# Reading a nanobody interface on S23 ribosomal protein

The surface this nanobody covered on S23 ribosomal protein, from Bacteroidia, was mostly helical, with greasy side chains lying alongside charged ones. Every structure and binding outcome described here was predicted by computer, and none was measured.

The target sequence: MRNFEELRVWQDARLLVNDIYKMTATCKDYGFKDQIQRAAVSIMNNIAEGSESGSDPLFVRYLKIAKASCGEVRSMLFLCEDLHYCSADTAISLKNRAILISSSIQKLIEYLNKSNNQESKS

The starting nanobody: EVQLVESGGGLVQPGRSLTLSCAASGSVSSDNLAGWYRQAPGKQRELVAAILDGRLFYADSVKGRFTISRDNAKNSIYLQMNSLRPEDTALYYCARDGDDNFIRQYWGQGTQVTVSS

Backbone model:
């Protein structure tokens, strides 16, 4: 059983969460701040919960939730830029990191599903 | 097993350039992550640049100054670092995902980059 702390995708999500908190530290729009912070933490925590779930099919289900939360963060970063809560460069950088994490989650999902298919074929 | 060896670090003055290299021994996936991370003293490790499925990703702090590239024939990735600043000072690590798709991650031992006048 692998520890989620050793998964690159979890480590990258943790780094993104830290930067979302840094970006929003002085944000006075408390509703926006709360929502984007919770969406970011959801990425990190669903990877961890899935890794601890005890089966690959359950892990995949949690990873899909984590991937959806990547989309939520990315969507809110467009609003962040529109409302001038961050610079355009910061928004673009954070969106690209959310995309990298989402793509990494998708690769892990594909790996886990391939493993299940190999087990079924035997 | 994959072993990663970084090279190219050193002491340079602000505004100068360095090229980091990372050679992988063994079989690495061309579809999974290949990237550079860095860690300055007292700070968390941060992503600098990555390639995943042919897409390029850069940290905001290095965009426009650093370029990641890959040479599959040499089983290597590179980081071209231009317009170096003191805040780029860090231990730079090469990272590659293994054949087991994120179950095992390979890291080099790191190469030090110091930008100081």
């Amino acid at each position: 059983m692998r520890n989620f702390e050793e998964l690159r995708v979890w480590q990258d999500a943790r780094l993104l969460v830290n930067d979302i908190y840094k970006m929003t530290a002085t944000c006075k729009d408390y509703g926006f701040k709360d929502q984007i912070q919770r969406a970011a933490v959801s990425i990190m925590n669903n990877i961890a919960e899935g890794s601890e779930s005890g089966s690959d099919p359950l892990f995949v289900r949690y990873l899909k939730i984590a991937k959806a939360s990547c989309g939520e963060v990315r969507s809110m970063l467009f609003l962040c830029e529109d409302l001038h809560y961050c610079s355009a460069d910061t928004a673009i950088s954070l969106k690209n990191r959310a995309i990298l994490i989402s793509s990494s989650i998708q690769k892990l999902i594909e790996y886990l599903n391939k493993s299940n298919n190999q087990e079924s074929k035997s | 097993e994959v072993q990663l060896v970084e090279s190219g670090g050193g002491l340079v003055q602000p505004g100068r350039s360095l090229t980091l290299s990372c050679a992988a021994s063994g079989s690495v996936s061309s579809d999974n992550l290949a990237g550079w991370y860095r860690q300055a003293p007292g700070k968390q490790r941060e992503l600098v640049a990555a390639i995943l499925d042919g897409r390029l990703f850069y940290a905001d702090s290095v965009k426009g100054r650093f370029t990641i590239s890959r040479d599959n024939a040499k089983n290597s990735i590179y980081l071209q670092m231009n317009s170096l600043r003191p805040e780029d000072t860090a231990l730079y690590y090469c990272a590659r995902d293994g054949d087991d798709n994120f179950i095992r991650q390979y890291w080099g031992q790191g190469t030090q980059v110091t930008v100081s006048s």

Residues are numbered sequentially along each chain, without an antibody numbering scheme. At the outset, the nanobody's three binding loops, CDR1, CDR2 and CDR3, all touched the target, spanning residues near its N-terminus and a helix running through I99 to Y111. A script chose the mutations, and each candidate was built on and compared with the template, meaning the best design so far.

## 1. L52I+F57D

Against the starting template, L52I+F57D was predicted to make a far poorer binder. In CDR2, L52 had rested on target L100, S103 and S104, and F57 on target I99 and L100. The candidate had no reliable binding pose. Putting a charge against those greasy residues was a plausible cause, though the reshaped side chain at 52 may also have mattered.

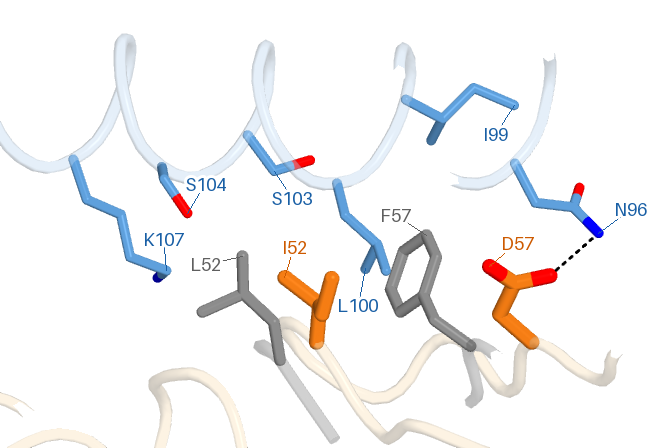
L52I+F57D, with old side chains in gray, new ones in orange, and target N96, I99, L100, S103, S104 and K107 in blue. Here and below, any dashes link polar atoms that lie close in one sampled model; a bond that most other predictions lack is treated as absent in the text.

## 2. N101P

With N101P, the nanobody was expected to bind about as avidly as the template, which stayed in place. Proline leaned on target Y111 just as this CDR3 asparagine had. Elsewhere, the backbone of binder D31 gained a hydrogen bond to target K107, while binder F102 traded target K107 for L7, apparently an even exchange.

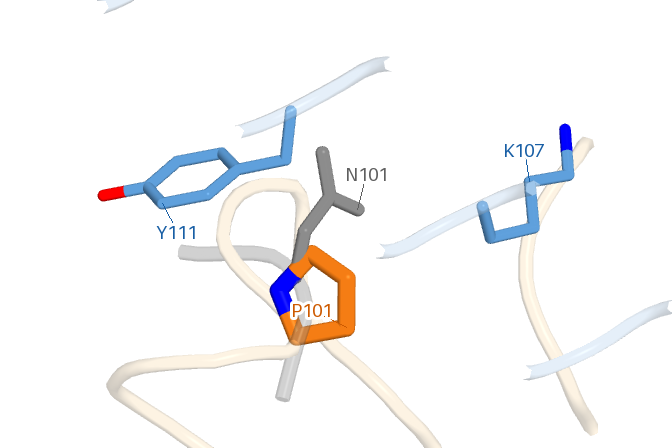
N101P beside target K107 and Y111.

## 3. L33D

L33D was likely a major setback. This CDR1 leucine had touched both target R8 and L100, and with aspartate no convincing complex emerged. An acid might seem a natural partner for arginine, but the site probably needed a larger, uncharged surface against the leucine and the arginine's hydrocarbon stem.

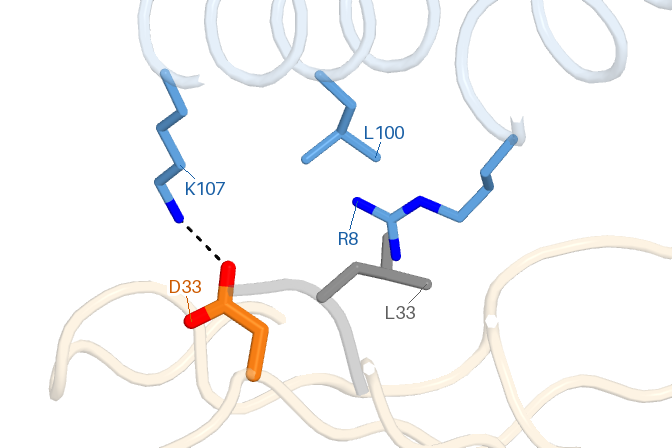
L33D with target R8, L100 and K107.

## 4. D100S

D100S was predicted to leave binding essentially unchanged from the template, and was not kept. Aspartate and serine alike only grazed target Y111, suggesting that this CDR3 position and its charge contributed little.

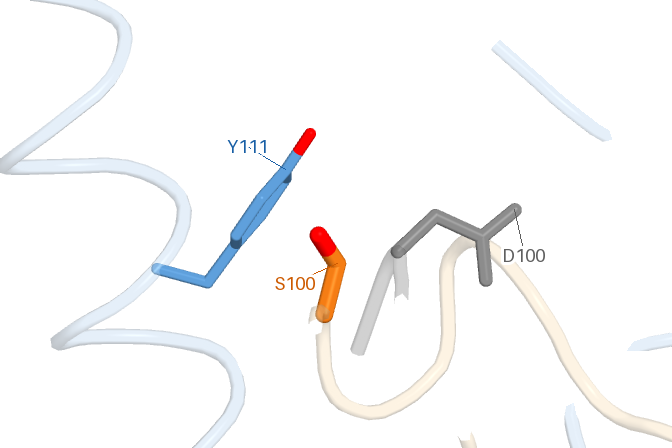
D100S near target Y111.

## 5. L33F+Q105R

The nanobody carrying L33F+Q105R was expected to bind less avidly than the template. L33 had lain against target R8 and L100, while Q105 in CDR3 touched target L7 and R8 and hydrogen-bonded to the R8 backbone. The candidate could not be placed with confidence. The new arginine may have been repelled by target R8, but the two mutations' effects could not be separated.

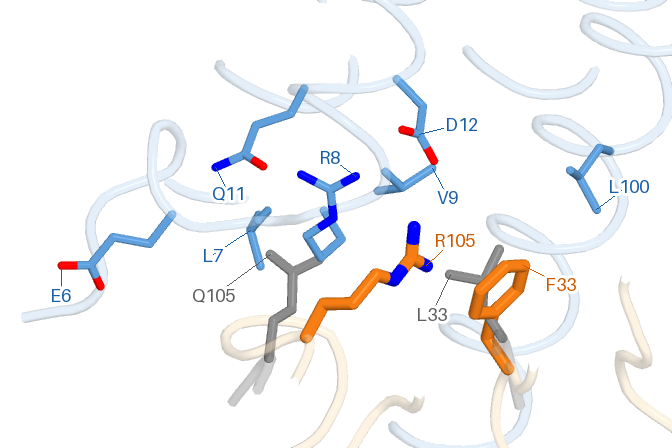
L33F+Q105R among target L7, R8, Q11, D12 and L100.

## 6. D53T+F57R

D53T+F57R was likely a large step backward. In CDR2, D53 had formed a salt bridge with target K107, and F57 had covered target I99 and L100. No dependable pose remained. Either change could have been responsible, since threonine cannot supply the negative charge and arginine is an awkward substitute for a greasy ring.

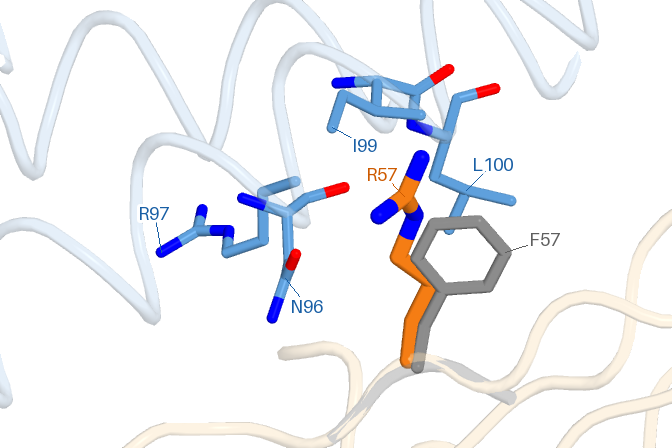
F57R laid onto the template's pose, with target N96, R97, I99 and L100.

## 7. L52V+N101M

Relative to the template, L52V+N101M was predicted to give a much poorer binder. L52 had contacted target L100, S103 and S104, and N101 had met target Y111, but the candidate's placement was uncertain. Position 101 had accepted proline, so suspicion fell on valine's shorter reach at 52, although methionine was never tested alone.

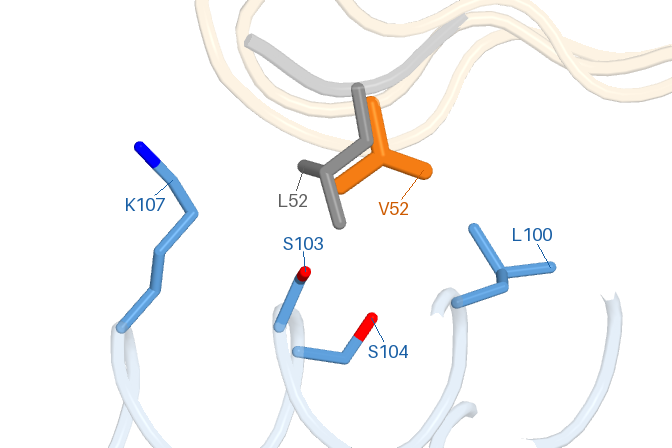
L52V facing target L100, S103, S104 and K107.

## 8. D97Q

With D97Q, the nanobody was expected to hold the target less tightly than the template did. D97, at the base of CDR3, had made a salt bridge with target R8. Glutamine is longer and neutral, and the lack of a trustworthy pose suggested that the charge pair helped seat the nanobody.

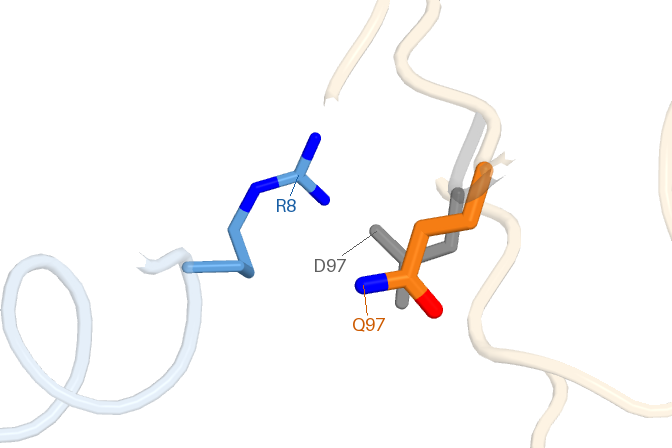
D97Q next to target R8.

## 9. F57Y+F102P

F57Y+F102P was likely an improvement, and it became the template. Y57 preserved the packing against target I99 and L100. In CDR3, F102 had contacted target K107 and L108, whereas proline met target Y111, and neighboring binder I103 gained target L7 and L108. Proline may have bent the loop so that I103 could reach those leucines, but neither mutation could be credited alone.

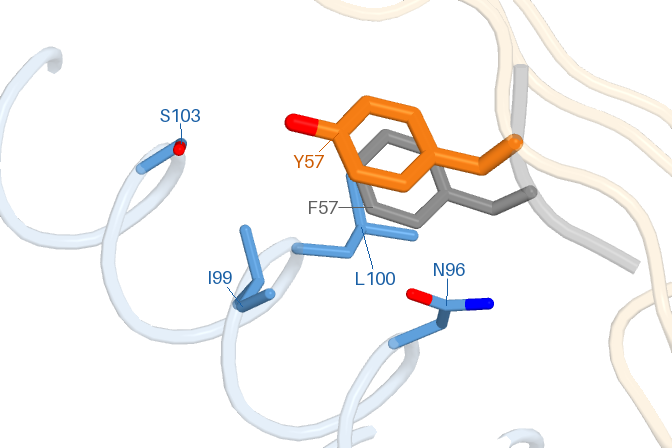
F57Y with target N96, I99, L100 and S103.

## 10. Y57M+I103F

Against the new template, Y57M+I103F was predicted to make a better binder, and both mutations were carried forward. I103 had touched target R2, L7 and L108. Phenylalanine kept the leucines, added target M1, F59, Y111 and L112, and hydrogen-bonded through its backbone to target R2. M57 stayed on target L100 while exchanging I99 for N96.

In the nanobody's framework, Y37 and A95 met target R8, and R45 formed a salt bridge with target D12. Binder D53 lost its packing against target K107. Fuller coverage of the hydrophobic patch by F103 seemed the best explanation, though this pair did not isolate it.

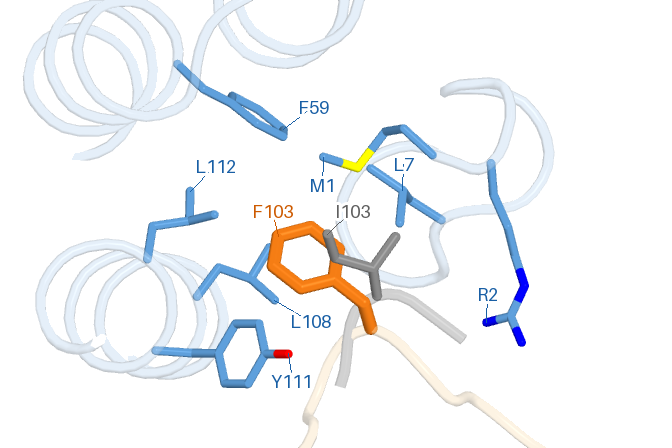
I103F among target M1, R2, L7, F59, L108, Y111 and L112.

## 11. L33N+L52Y

The nanobody with L33N+L52Y was expected to bind far less avidly than the template. L33 had sat against target R8 and L100, and L52 by now lay against target S103 and K107. No clear binding mode survived. Asparagine may have offered too little nonpolar surface, as aspartate had at 33, and tyrosine may have crowded the helix.

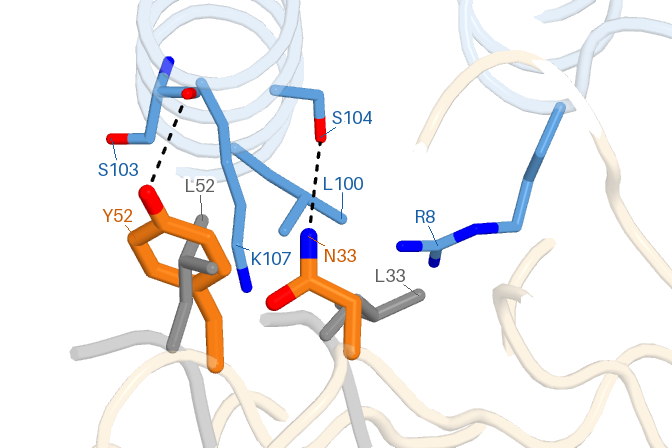
L33N+L52Y with target R8, L100, S103, S104 and K107.

## 12. L33Y

L33Y was likely a gain, and it joined the template. Tyrosine touched the same target residues as leucine, R8 and L100, and its flat ring may have suited an arginine neighbor better while still covering the leucine.

The contacts that changed lay elsewhere. Binder R55 reached target I99, the backbone of binder Y58 hydrogen-bonded to target S93, and binder D60 to target T90. Binder Y37, R45 and L47 gave up their respective contacts with target R8, D12 and L100, suggesting that the whole nanobody had settled a little differently.

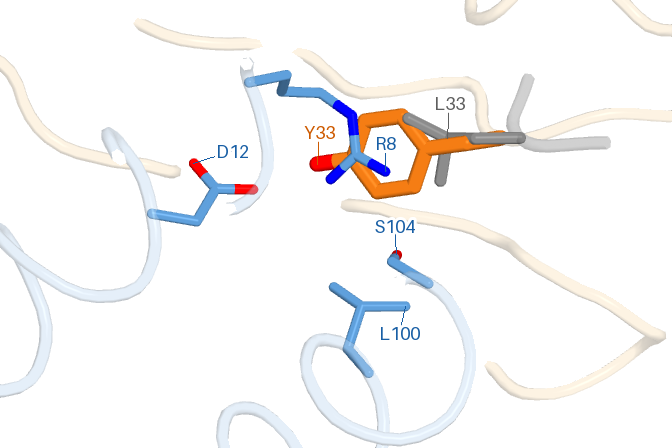
L33Y beside target R8, D12, L100 and S104.

## 13. D53Y+D97N

Compared with the template, D53Y+D97N was predicted to leave a far weaker binder. D53 and D97 had formed salt bridges with target K107 and R8 respectively, and without these acids no credible complex was found. Lost charge pairing was the simplest reading, with tyrosine's bulk a possible further cost.

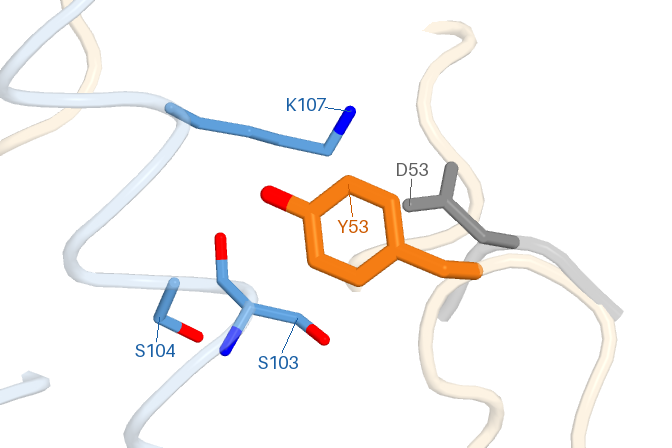
D53Y laid onto the template's pose, with target S103, S104 and K107.

## 14. F103V

With F103V, binding was expected to be weaker than the template's. Valine retained target L7 and L108 and touched M1, but no longer reached F59, Y111 or L112. Binder P102 also lost target K107. This single change supported the idea that the patch needed a large side chain as well as a greasy one.

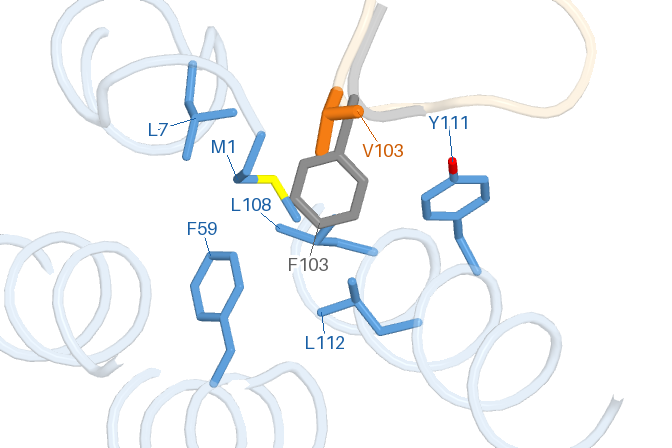
F103V among target M1, L7, F59, L108, Y111 and L112.

## 15. D97S

D97S was likely a severe setback. Serine merely brushed target R8, where aspartate had made a salt bridge. Binder Y37 shifted its packing from target D12 to L15, binder R45 lost a hydrogen bond to target Q11, and binder N101 left target Y111. Both a longer and a smaller neutral residue had now fared worse at 97, pointing to charge as the important feature.

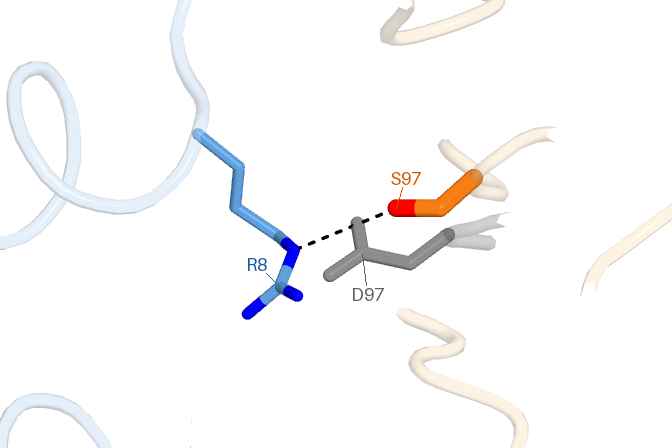
D97S next to target R8.

## 16. R104D

Against the template, R104D was predicted to leave binding about the same, and it was not adopted. Neither side chain at this CDR3 position made lasting contact with the target, which probably explained why a charge reversal was tolerated. A new hydrogen bond from binder N101 to target Y111 brought no clear benefit.

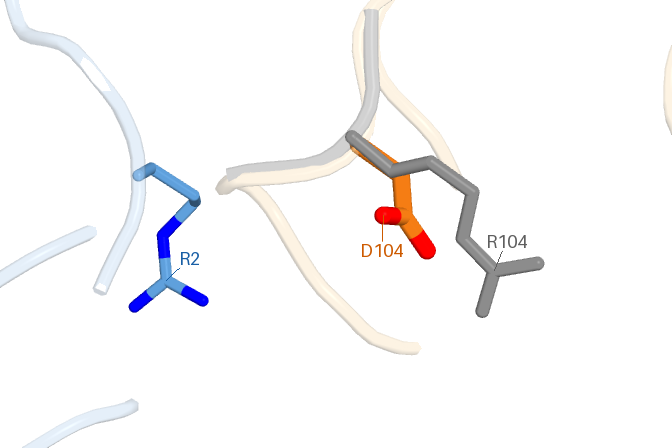
R104D with target R2.

## 17. M57F+P102F

The nanobody bearing M57F+P102F was expected to bind much less avidly than the template. Both mutations restored starting residues. Position 57 kept target N96 but swapped R97 for L100, while F102 touched target K107, L108 and Y111 just as the template's proline did.

Farther away, binder Y58 and D60 lost their hydrogen bonds to target S93 and T90, and binder K63 lost its salt bridge with target D89. One or both rings may have tilted the nanobody away from that edge of the site.

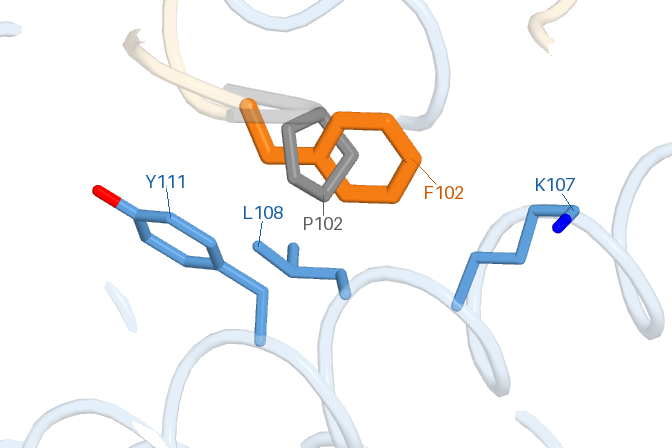
P102F beside target K107, L108 and Y111.

## 18. Y33I+R104V

Y33I+R104V was likely a substantial loss. Isoleucine still touched target R8 and L100, and position 104 remained out of steady contact. Binder Y37 gained packing against target R8 and binder N101 a hydrogen bond to target Y111, but the polar links to target D89, T90 and S93 vanished again. Since 104 had tolerated aspartate, removal of the tyrosine was the more probable cause.

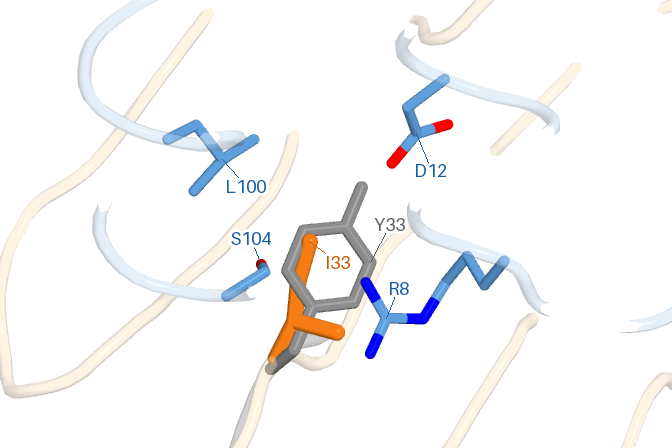
Y33I with target R8, D12, L100 and S104.

## 19. Q105R

Set against the template, Q105R was predicted to produce a far poorer binder. Glutamine had lain against target R8 and hydrogen-bonded to its backbone. Arginine left no well-defined pose, echoing candidate 5, probably because it brought extra length and a positive charge next to the target's own arginine.

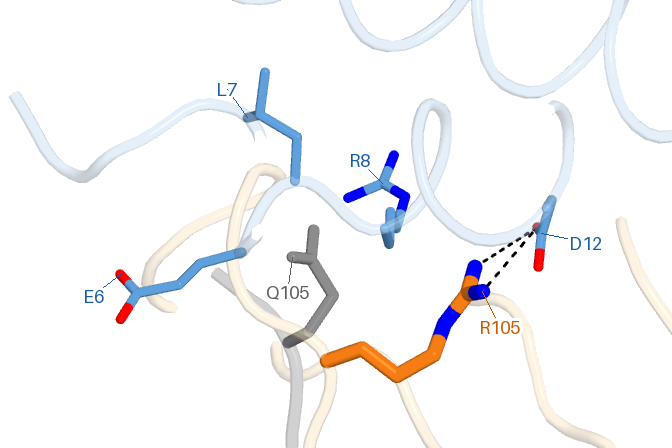
Q105R near target E6, L7, R8 and D12.

## What this target wants from a binder

The best design was candidate 12, which carried L33Y+F57M+F102P+I103F relative to the starting nanobody and was predicted to bind far better than it.

Its sequence: EVQLVESGGGLVQPGRSLTLSCAASGSVSSDNYAGWYRQAPGKQRELVAAILDGRLMYADSVKGRFTISRDNAKNSIYLQMNSLRPEDTALYYCARDGDDNPFRQYWGQGTQVTVSS

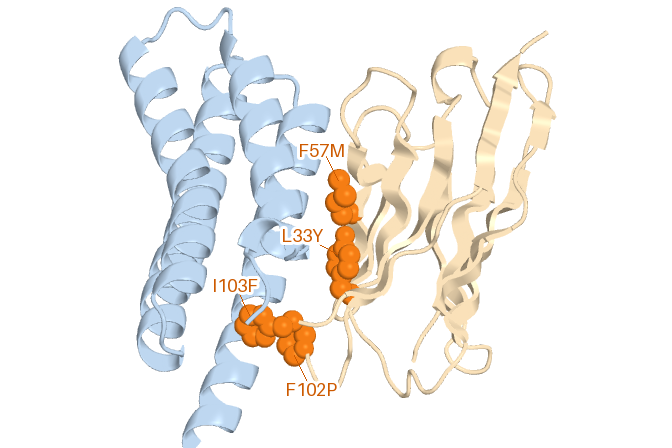
The whole final complex, with the target in pale blue, the nanobody in pale orange, and side chains that differ from the start as orange spheres.

The predictions favored surrounding target R8 with complementary partners: aspartate at binder 97 for its charge, glutamine at 105 for its backbone, and tyrosine at 33 to span it and target L100. They also favored a large aromatic residue at binder 103, where phenylalanine covered target L7, F59, L108, Y111 and L112.

Along the target helix, the preferred binder had leucine at 52, aspartate at 53 facing target K107, methionine at 57 and proline at 102. These positions were only changed in paired mutations, so their individual roles were less certain. Polar links from binder Y58, D60 and K63 to target S93, T90 and D89 accompanied the best result, while binder positions 100, 101 and 104 each tolerated a substitution.

The predictions argued against neutralizing binder 97, putting arginine at 105, shrinking 103 or placing a small polar residue at 33. More tentatively, they also disfavored a charge at 57 and replacing the residues at 52 or 53.